# Reading the interface of an AcrR family regulator

A tyrosine, flanked by an arginine one helical turn away on either side, marks the site on our target, an AcrR family transcriptional regulator from Sphaerisporangium. Facing it is a 76-residue minibinder.

Target sequence: MATKPYRSVWARDTAPKPGREQPALSRTQIVRAAIELLDAEGLDSLSMRRLGARLGAGATSIYWHVATKDDLLELVLDEVYAEDGFPGAVASPTWREAATRFAYGLRQALFQHPWAAQLVSAMPSIGPNALKVMNNLMTAFGKGGFTGRTLDYGVAAVVAYTLGATTPEVGLLTKVGGTEAAEQKWYDAMQEQVEVAAADYPELRCRYAGYAPSEIATTRALSFEFGLTSMLDGLEARLRRDEDGREIHRAAGEGAGTPSPADHSA

Starting binder: DVLEFSGFDSSDPDSEKLLDFFYNNEDILKELLKEVADIESVTHTFEAGGRTYRFTLTKDDLIRLGYMVKERRLRR

The two are predicted to dock like this:
Amino acid sequence: MATKPYRSVWARDTAPKPGREQPALSRTQIVRAAIELLDAEGLDSLSMRRLGARLGAGATSIYWHVATKDDLLELVLDEVYAEDGFPGAVASPTWREAATRFAYGLRQALFQHPWAAQLVSAMPSIGPNALKVMNNLMTAFGKGGFTGRTLDYGVAAVVAYTLGATTPEVGLLTKVGGTEAAEQKWYDAMQEQVEVAAADYPELRCRYAGYAPSEIATTRALSFEFGLTSMLDGLEARLRRDEDGREIHRAAGEGAGTPSPADHSA
Amino acid sequence: DVLEFSGFDSSDPDSEKLLDFFYNNEDILKELLKEVADIESVTHTFEAGGRTYRFTLTKDDLIRLGYMVKERRLRR
């Protein structure tokens, strides 16, 4: 028996829907109520029945607009990119500015909607809001001089870093009940356990003995910024090396047969 | 005695003082961010812990500081 290929709700939005009368609910109302339920109770508590109860409607009314729970989750995820002031929804003048706005925009969205971290990993982000944000980012990289595979890999690096650095933090926040105090208490207890567990590992002991953590949220914000700027600096250095290579080849072509010298371009 | 810094460096504990200042004076940061398109760099001076700090900040520094302050506020 053949498995059905995944079909995005965004690929099916042009198909005619059955029915002659519009229900009292709109797709927008359903999506917003789903976000509220997800924000309040998490991904595991979402069901079409519970959503209907929240809206004062039966599950059948929900299914009129949205065929499956997975379809609903795709719509819900795309709405995160539509939230007021999502930084990447507006074009940026430089590729570094675009990357920074995208990274922090996604990071902030994942903290506001912890359930979205699971969805970004599990389903395609090809809705109109996600595509607008991604197009803005890719356009800025192109204007910055990234081309072909270096554009693709550079954008992928920004996405991967943001998700990899943020998803564990969001997961912990969800686990400990979402308050700063609960998160700080968890970290304080974890440090005590790491100190015991790391007794035979000198570098780890040195790092923990020499560091008195302040507010954990501040420490994580500083760490994210450091990694982001380090990655963007590395991408810029790669871009500059490629430019220097093209300039050397142009000069060598004009000079015919002159070997390229080693240089120390920044 | 004035401590001079070029840009925001999150690995430098003295840069954390700048983040703390803007967190507690968000209106100042918001005004600088309104002008960010025209700013090549700006020098910002403030007092903390009995010391005077002077940071020379680029547009990119101000944008990152804006997001860091917002994140700190949202997570509290």

Every structure and outcome here comes from computation, not measurement. Residues numbered up to 76 below are the binder's, and all higher numbers are the target's. Each mutant is made from the running best, initially the starting binder, and compared with it.

## Helix 3 and the tail

Q: In binder helix 3, R64 forms a salt bridge with target E225, while R75 pairs with E169 and E183 and touches F111. Is R64M/R75K expected to keep, gain or lose binding?

A: Likely to lose binding. M64 retains packing against T100 and E225 without the salt bridge, and K75 finds no lasting partner. Either loss could be responsible.

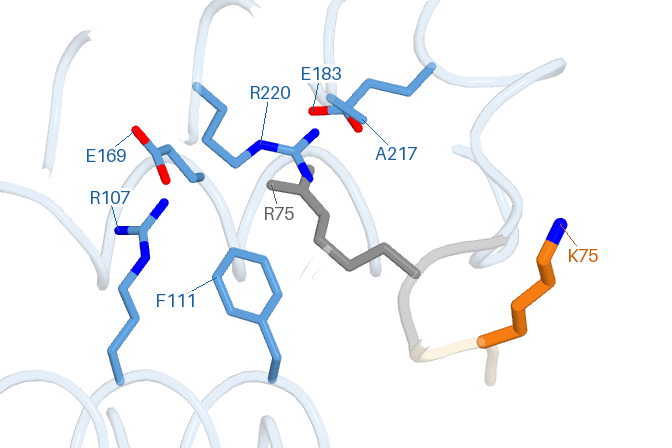
R75K near target F111, E169 and E183, with the old side chain gray, the new one orange and target residues blue. Each close-up shows one of several predicted models, with close polar atoms joined by dashes; the description keeps to bonds found in a majority of the models.

Q: I63 in helix 3 rests against target E97, and the terminal R76 pairs with E180 and E215. Does I63Y/R76N make the binder stick better?

A: No, predicted binding stays roughly where it was. Y63 only grazes E97, and N76 hydrogen-bonds to E180. The tail's salt bridges seem dispensable, though new contacts elsewhere may compensate.

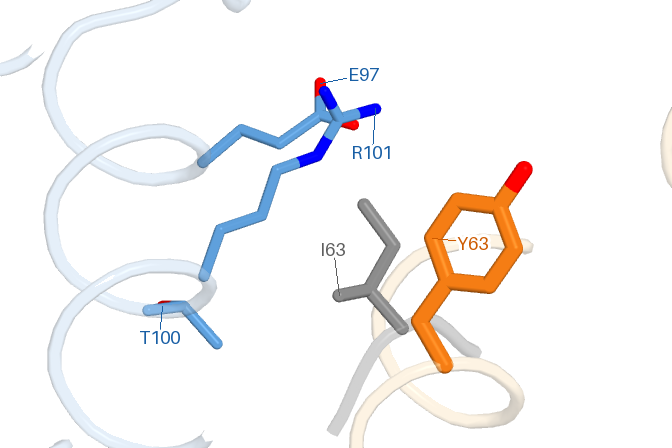
I63Y beside target E97, T100 and R101.

Q: Y67 in helix 3 lies against target P87, R101 and Y104. How would you tag Y67E: better, worse or tie?

A: Far worse, by prediction. The binder can no longer be placed reliably. Although R101 offers an opposite charge, glutamate probably cannot replace the ring's broad packing surface.

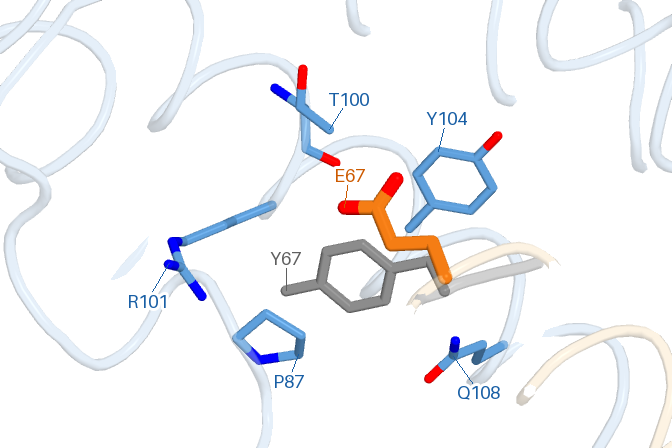
Y67E laid onto the earlier pose, near target P87, R101 and Y104.

Q: K70 in helix 3 touches and hydrogen-bonds to target Q108. Would you expect K70N to destabilise the complex?

A: No, stability likely stays the same. The shorter N70 hardly reaches Q108, suggesting that this hydrogen bond contributes little.

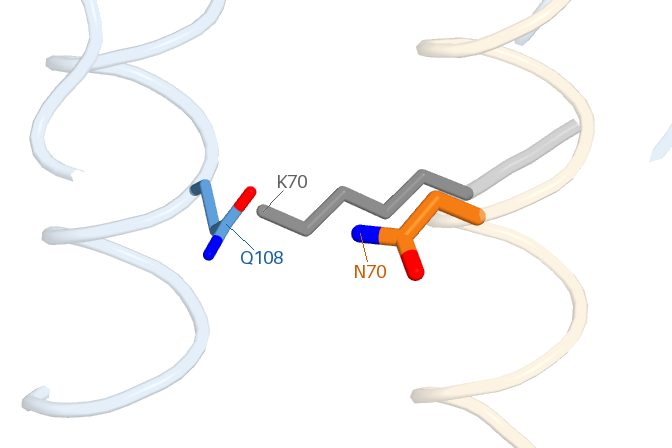
K70N beside target Q108.

## The first loop, helix 1 and helix 3

Q: E16 in helix 1 touches target L222, and R76 pairs with E180 and E215. What does E16Q/R76K do to affinity?

A: It leaves predicted affinity about the same. Q16 still touches L222 and K76 keeps both salt bridges, so these conservative substitutions seem to do the same jobs.

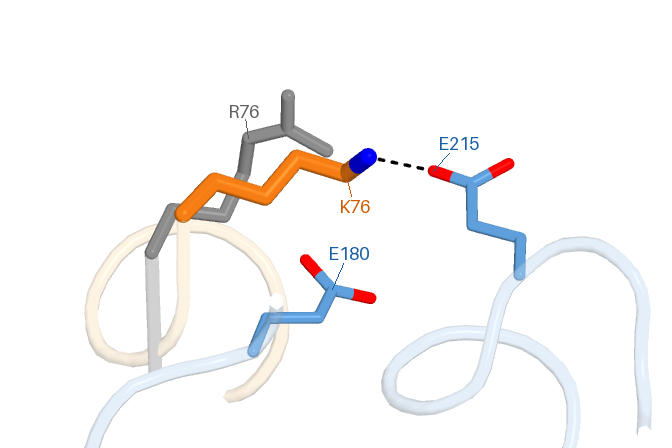
R76K with target E180 and E215.

Q: Loop residue S10 hydrogen-bonds to target E225 and the backbone of L222 and F226, while I63 touches E97. Is complex formation favoured or disfavoured by S10W/I63T?

A: Strongly disfavoured, in the model. W10 lies against L222, E225 and F226, but its neighbours F8 and S11 lose contacts, and T63 has no steady partner. The bulky tryptophan may dislodge the loop, though I63T could share the blame.

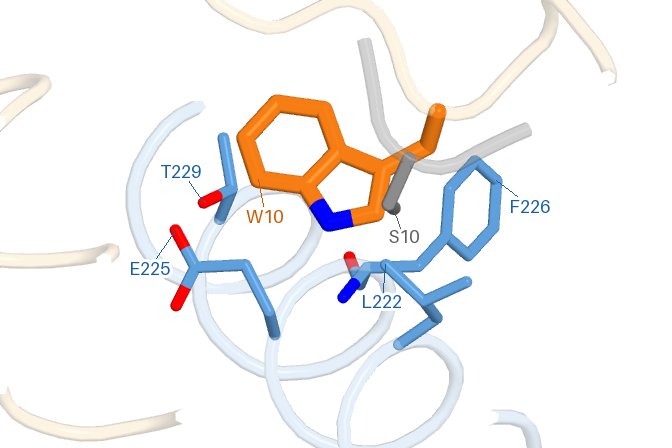
S10W among target L222, E225 and F226.

Q: L19 in helix 1 only brushes target T218 and L222. Should L19F keep, gain or lose binding?

A: Likely to gain binding, and this mutant becomes the running best. F19 settles against T218, A221 and L222, probably filling space that leucine leaves open. Binder R72 also gains contacts with E180, A217 and T218.

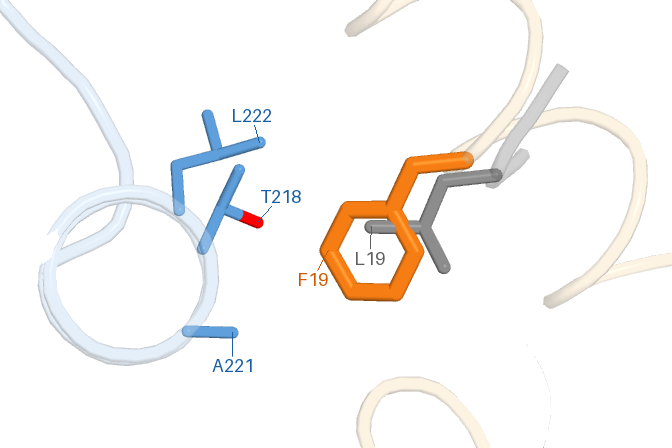
L19F facing target T218, A221 and L222.

Q: Loop residue F8 touches target E225, and Y67 now meets P87, T100, R101 and Y104. Does F8I/Y67R make the binder stick better?

A: No, predicted binding is far worse, and no reliable bound arrangement emerges. The resemblance to Y67E suggests that position 67 tolerates neither charge, although F8I may contribute.

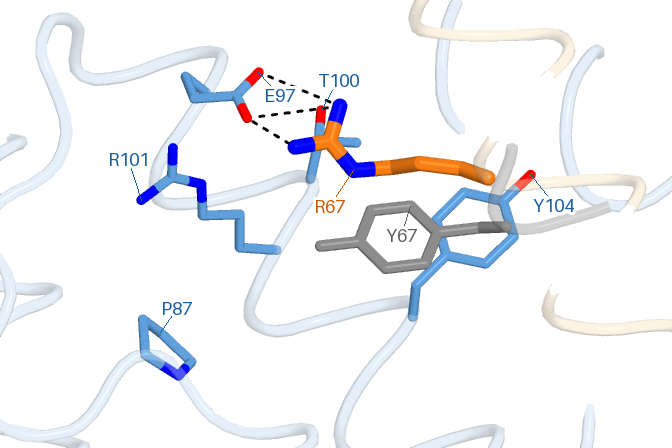
Y67R near target P87, R101 and Y104.

Q: S10 retains its hydrogen bonds. R75 touches target F111 and pairs with E183, near the positive R107 and R220. Is S10A/R75L better, worse or a tie?

A: Better, by prediction, and both substitutions are carried forward. A10 nestles against L222, E225 and F226. L75 contacts F111, L173 and E180, making a backbone hydrogen bond with the last. Leucine plausibly suits this hydrophobic patch while removing charge repulsion, but the credit cannot be divided between the two substitutions.

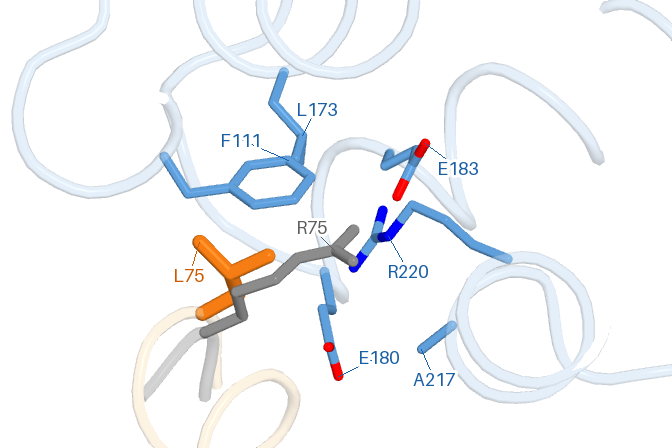
R75L among target F111, L173, E180 and R220.

Q: Loop residue S11 leans on target F226, while R76 now scarcely reaches T179 and E180. Would S11A/R76Q destabilise the complex?

A: No, stability likely stays the same. A11 keeps the F226 contact and Q76 only skims E180, so neither the hydroxyl nor the terminal side-chain charge appears necessary. The running best is unchanged.

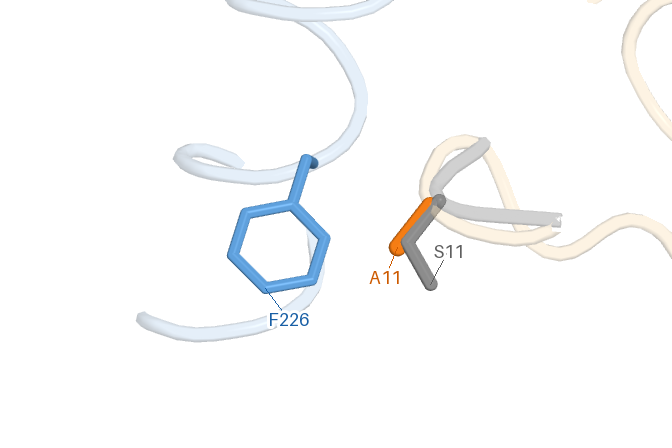
S11A beside target F226.

## Along the face of helix 3

Q: E71 forms salt bridges with target R107 and R220 and touches F111. R72 pairs with E180 and E215 and hydrogen-bonds to T218. What does E71A/R72I do to affinity?

A: It reduces predicted affinity. A71 touches R107 and Q108, I72 meets F111, A217 and R220, and the binder shifts, taking A10 and F19 off L222. The charged pair probably helps hold the helix in position.

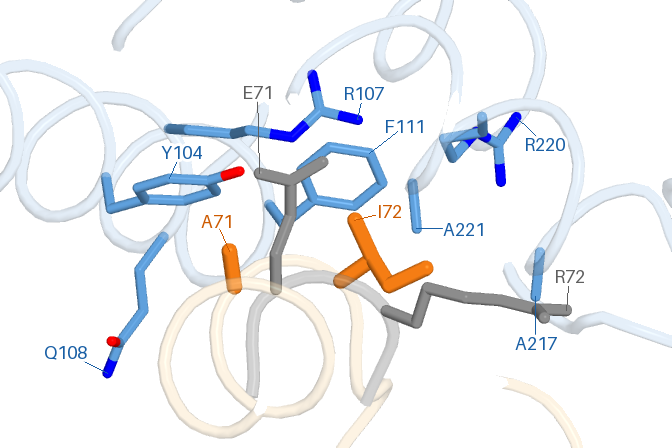
E71A/R72I near target R107, F111 and R220, with the old binder laid onto the new pose.

Q: D20 in helix 1 hardly reaches target T218, and D60 in helix 3 just grazes T100. Is complex formation favoured or disfavoured by D20L/D60M?

A: Favoured, as modelled, and both substitutions join the running best. L20 remains peripheral, while M60 lies against E97 and T100. Methionine may help by adding packing and removing a negative charge near E97, though neither substitution is tested alone.

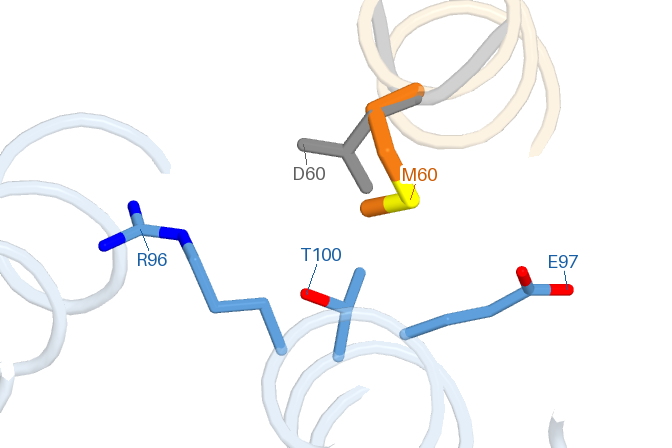
D60M near target R96, E97 and T100.

Q: Y67 contacts target P87, R101 and Y104, hydrogen-bonding to R101, and E71 bridges R107 and R220. Is Y67L/E71H expected to keep, gain or lose binding?

A: Likely to lose binding. L67 touches T100, R101 and Y104 but gives up P87 and the hydrogen bond. H71 hydrogen-bonds to R107 and touches F111, without either salt bridge. Each looks like a partial replacement.

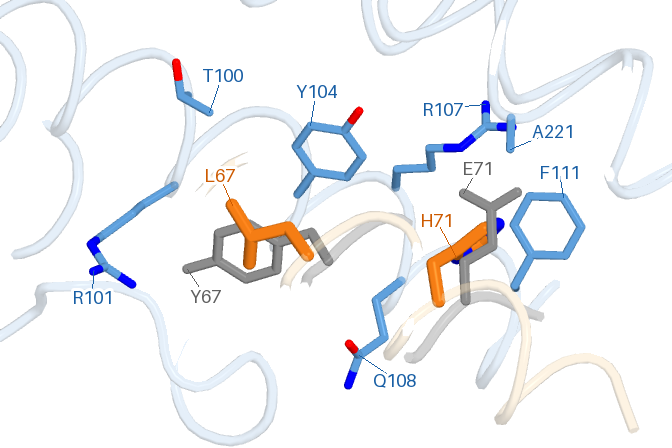
Y67L/E71H facing target R101, Y104, R107 and F111.

Q: M60 rests on target E97 and T100, and R64 pairs with E225. Does M60N/R64H make the binder stick better?

A: No, it makes predicted binding worse. N60 merely brushes R96, while H64 hydrogen-bonds to T100 and Y104 and touches E225 and L228. These contacts apparently cannot make up for losing methionine's packing and arginine's salt bridge together.

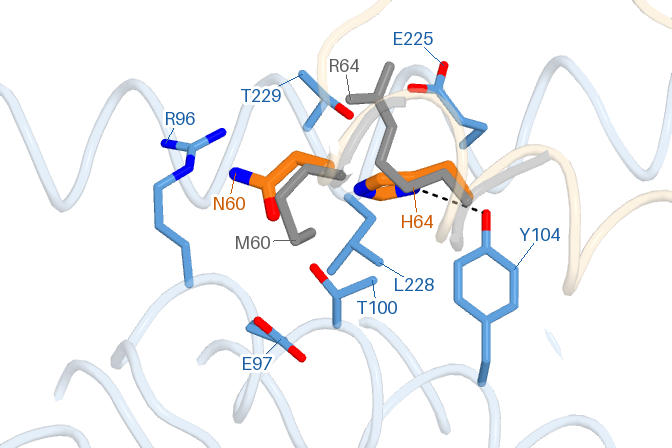
M60N/R64H near target E97, T100, Y104 and E225.

Q: K59 has only a glancing contact with target E97, while E71 engages R107, R220 and F111. Would you tag K59Y/E71D better, worse or tie?

A: Worse, by prediction. Y59 hydrogen-bonds to E97 and R101. D71 keeps the R107 salt bridge and meets Y104 and Q108, but loses R220 and F111. Aspartate may be too short to span both arginines, although K59Y could also matter.

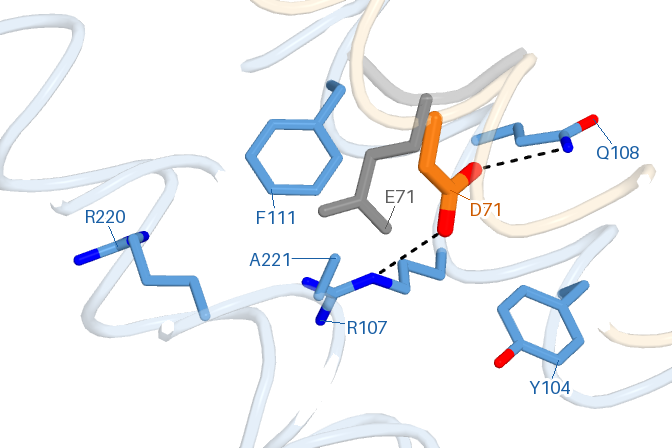
E71D among target R107, Q108, F111 and R220.

## Around target L222

Q: Loop residue F8 now only skims target L222 and E225, while F19 covers T218, A221 and L222. Would you expect F8W/F19M to destabilise the complex?

A: Yes, the complex is likely destabilised. W8 gains packing against L222 and E225, but M19 keeps only T218, and E16 leaves L222. Losing the ring at position 19 is a plausible cause, consistent with L19F.

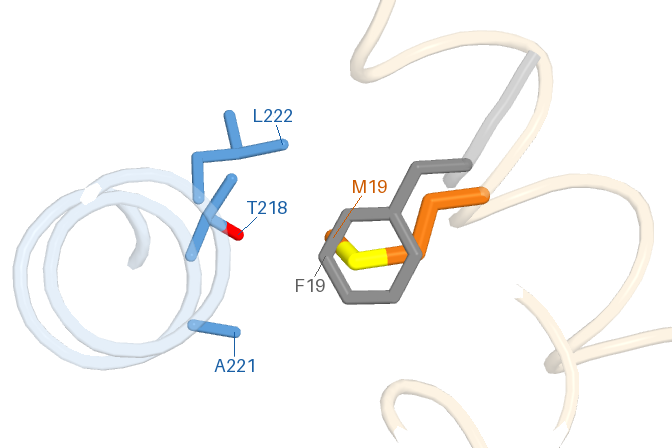
F19M facing target T218, A221 and L222.

Q: F8 lightly touches target L222 and E225, and E16 in helix 1 lies against T218 and L222. What does F8Y/E16W do to affinity?

A: It reduces predicted affinity. Y8 meets E225, but W16 makes little contact, F19 loses L222 and A10 loses E225. The added bulk may disturb the neighbouring packing.

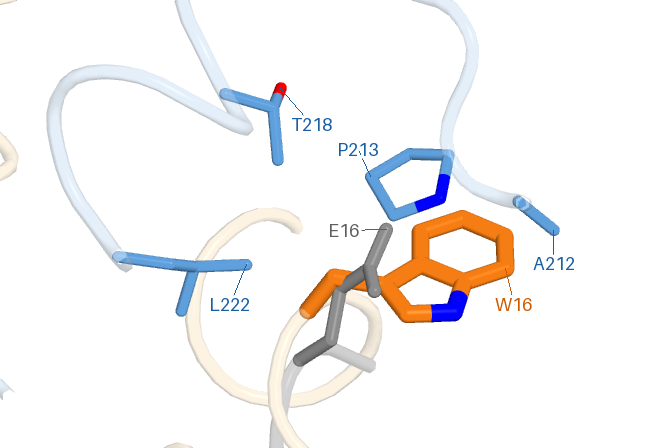
E16W near target P213, T218 and L222.

## The whole interface

The overall best design carries S10A/L19F/D20L/D60M/R75L. It is predicted to bind far better than the starting binder, with a confidently modelled interface.

Final binder: DVLEFSGFDASDPDSEKLFLFFYNNEDILKELLKEVADIESVTHTFEAGGRTYRFTLTKMDLIRLGYMVKERRLLR

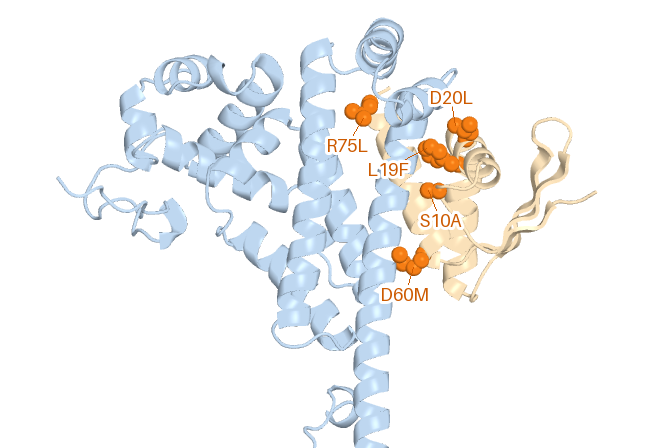
The final complex, with the target pale blue, the binder pale orange and side chains that differ from the start as orange spheres.

What does this target want from a binder? The predictions favour tyrosine at binder position 67, against target P87, R101 and Y104, and phenylalanine at 19, against T218, A221 and L222. From paired substitutions, they also favour a small alanine at 10, methionine at 60 beside E97 and T100, and leucine at 75 on F111 and L173. L20 accompanies M60, but its contacts explain no benefit.

Around this packing, the predictions favour long side chains of complementary charge: R64 for target E225, E71 for R107 and R220, and R72 for E180 and E215. Binder positions 11, 70 and 76 tolerate the substitutions tried.

They argue against a charged residue at 67, tryptophan at 10 or 16, and shortening or neutralising the salt-bridging residues at 64, 71 and 72. Of these warnings, only the one against Y67E rests on a single substitution.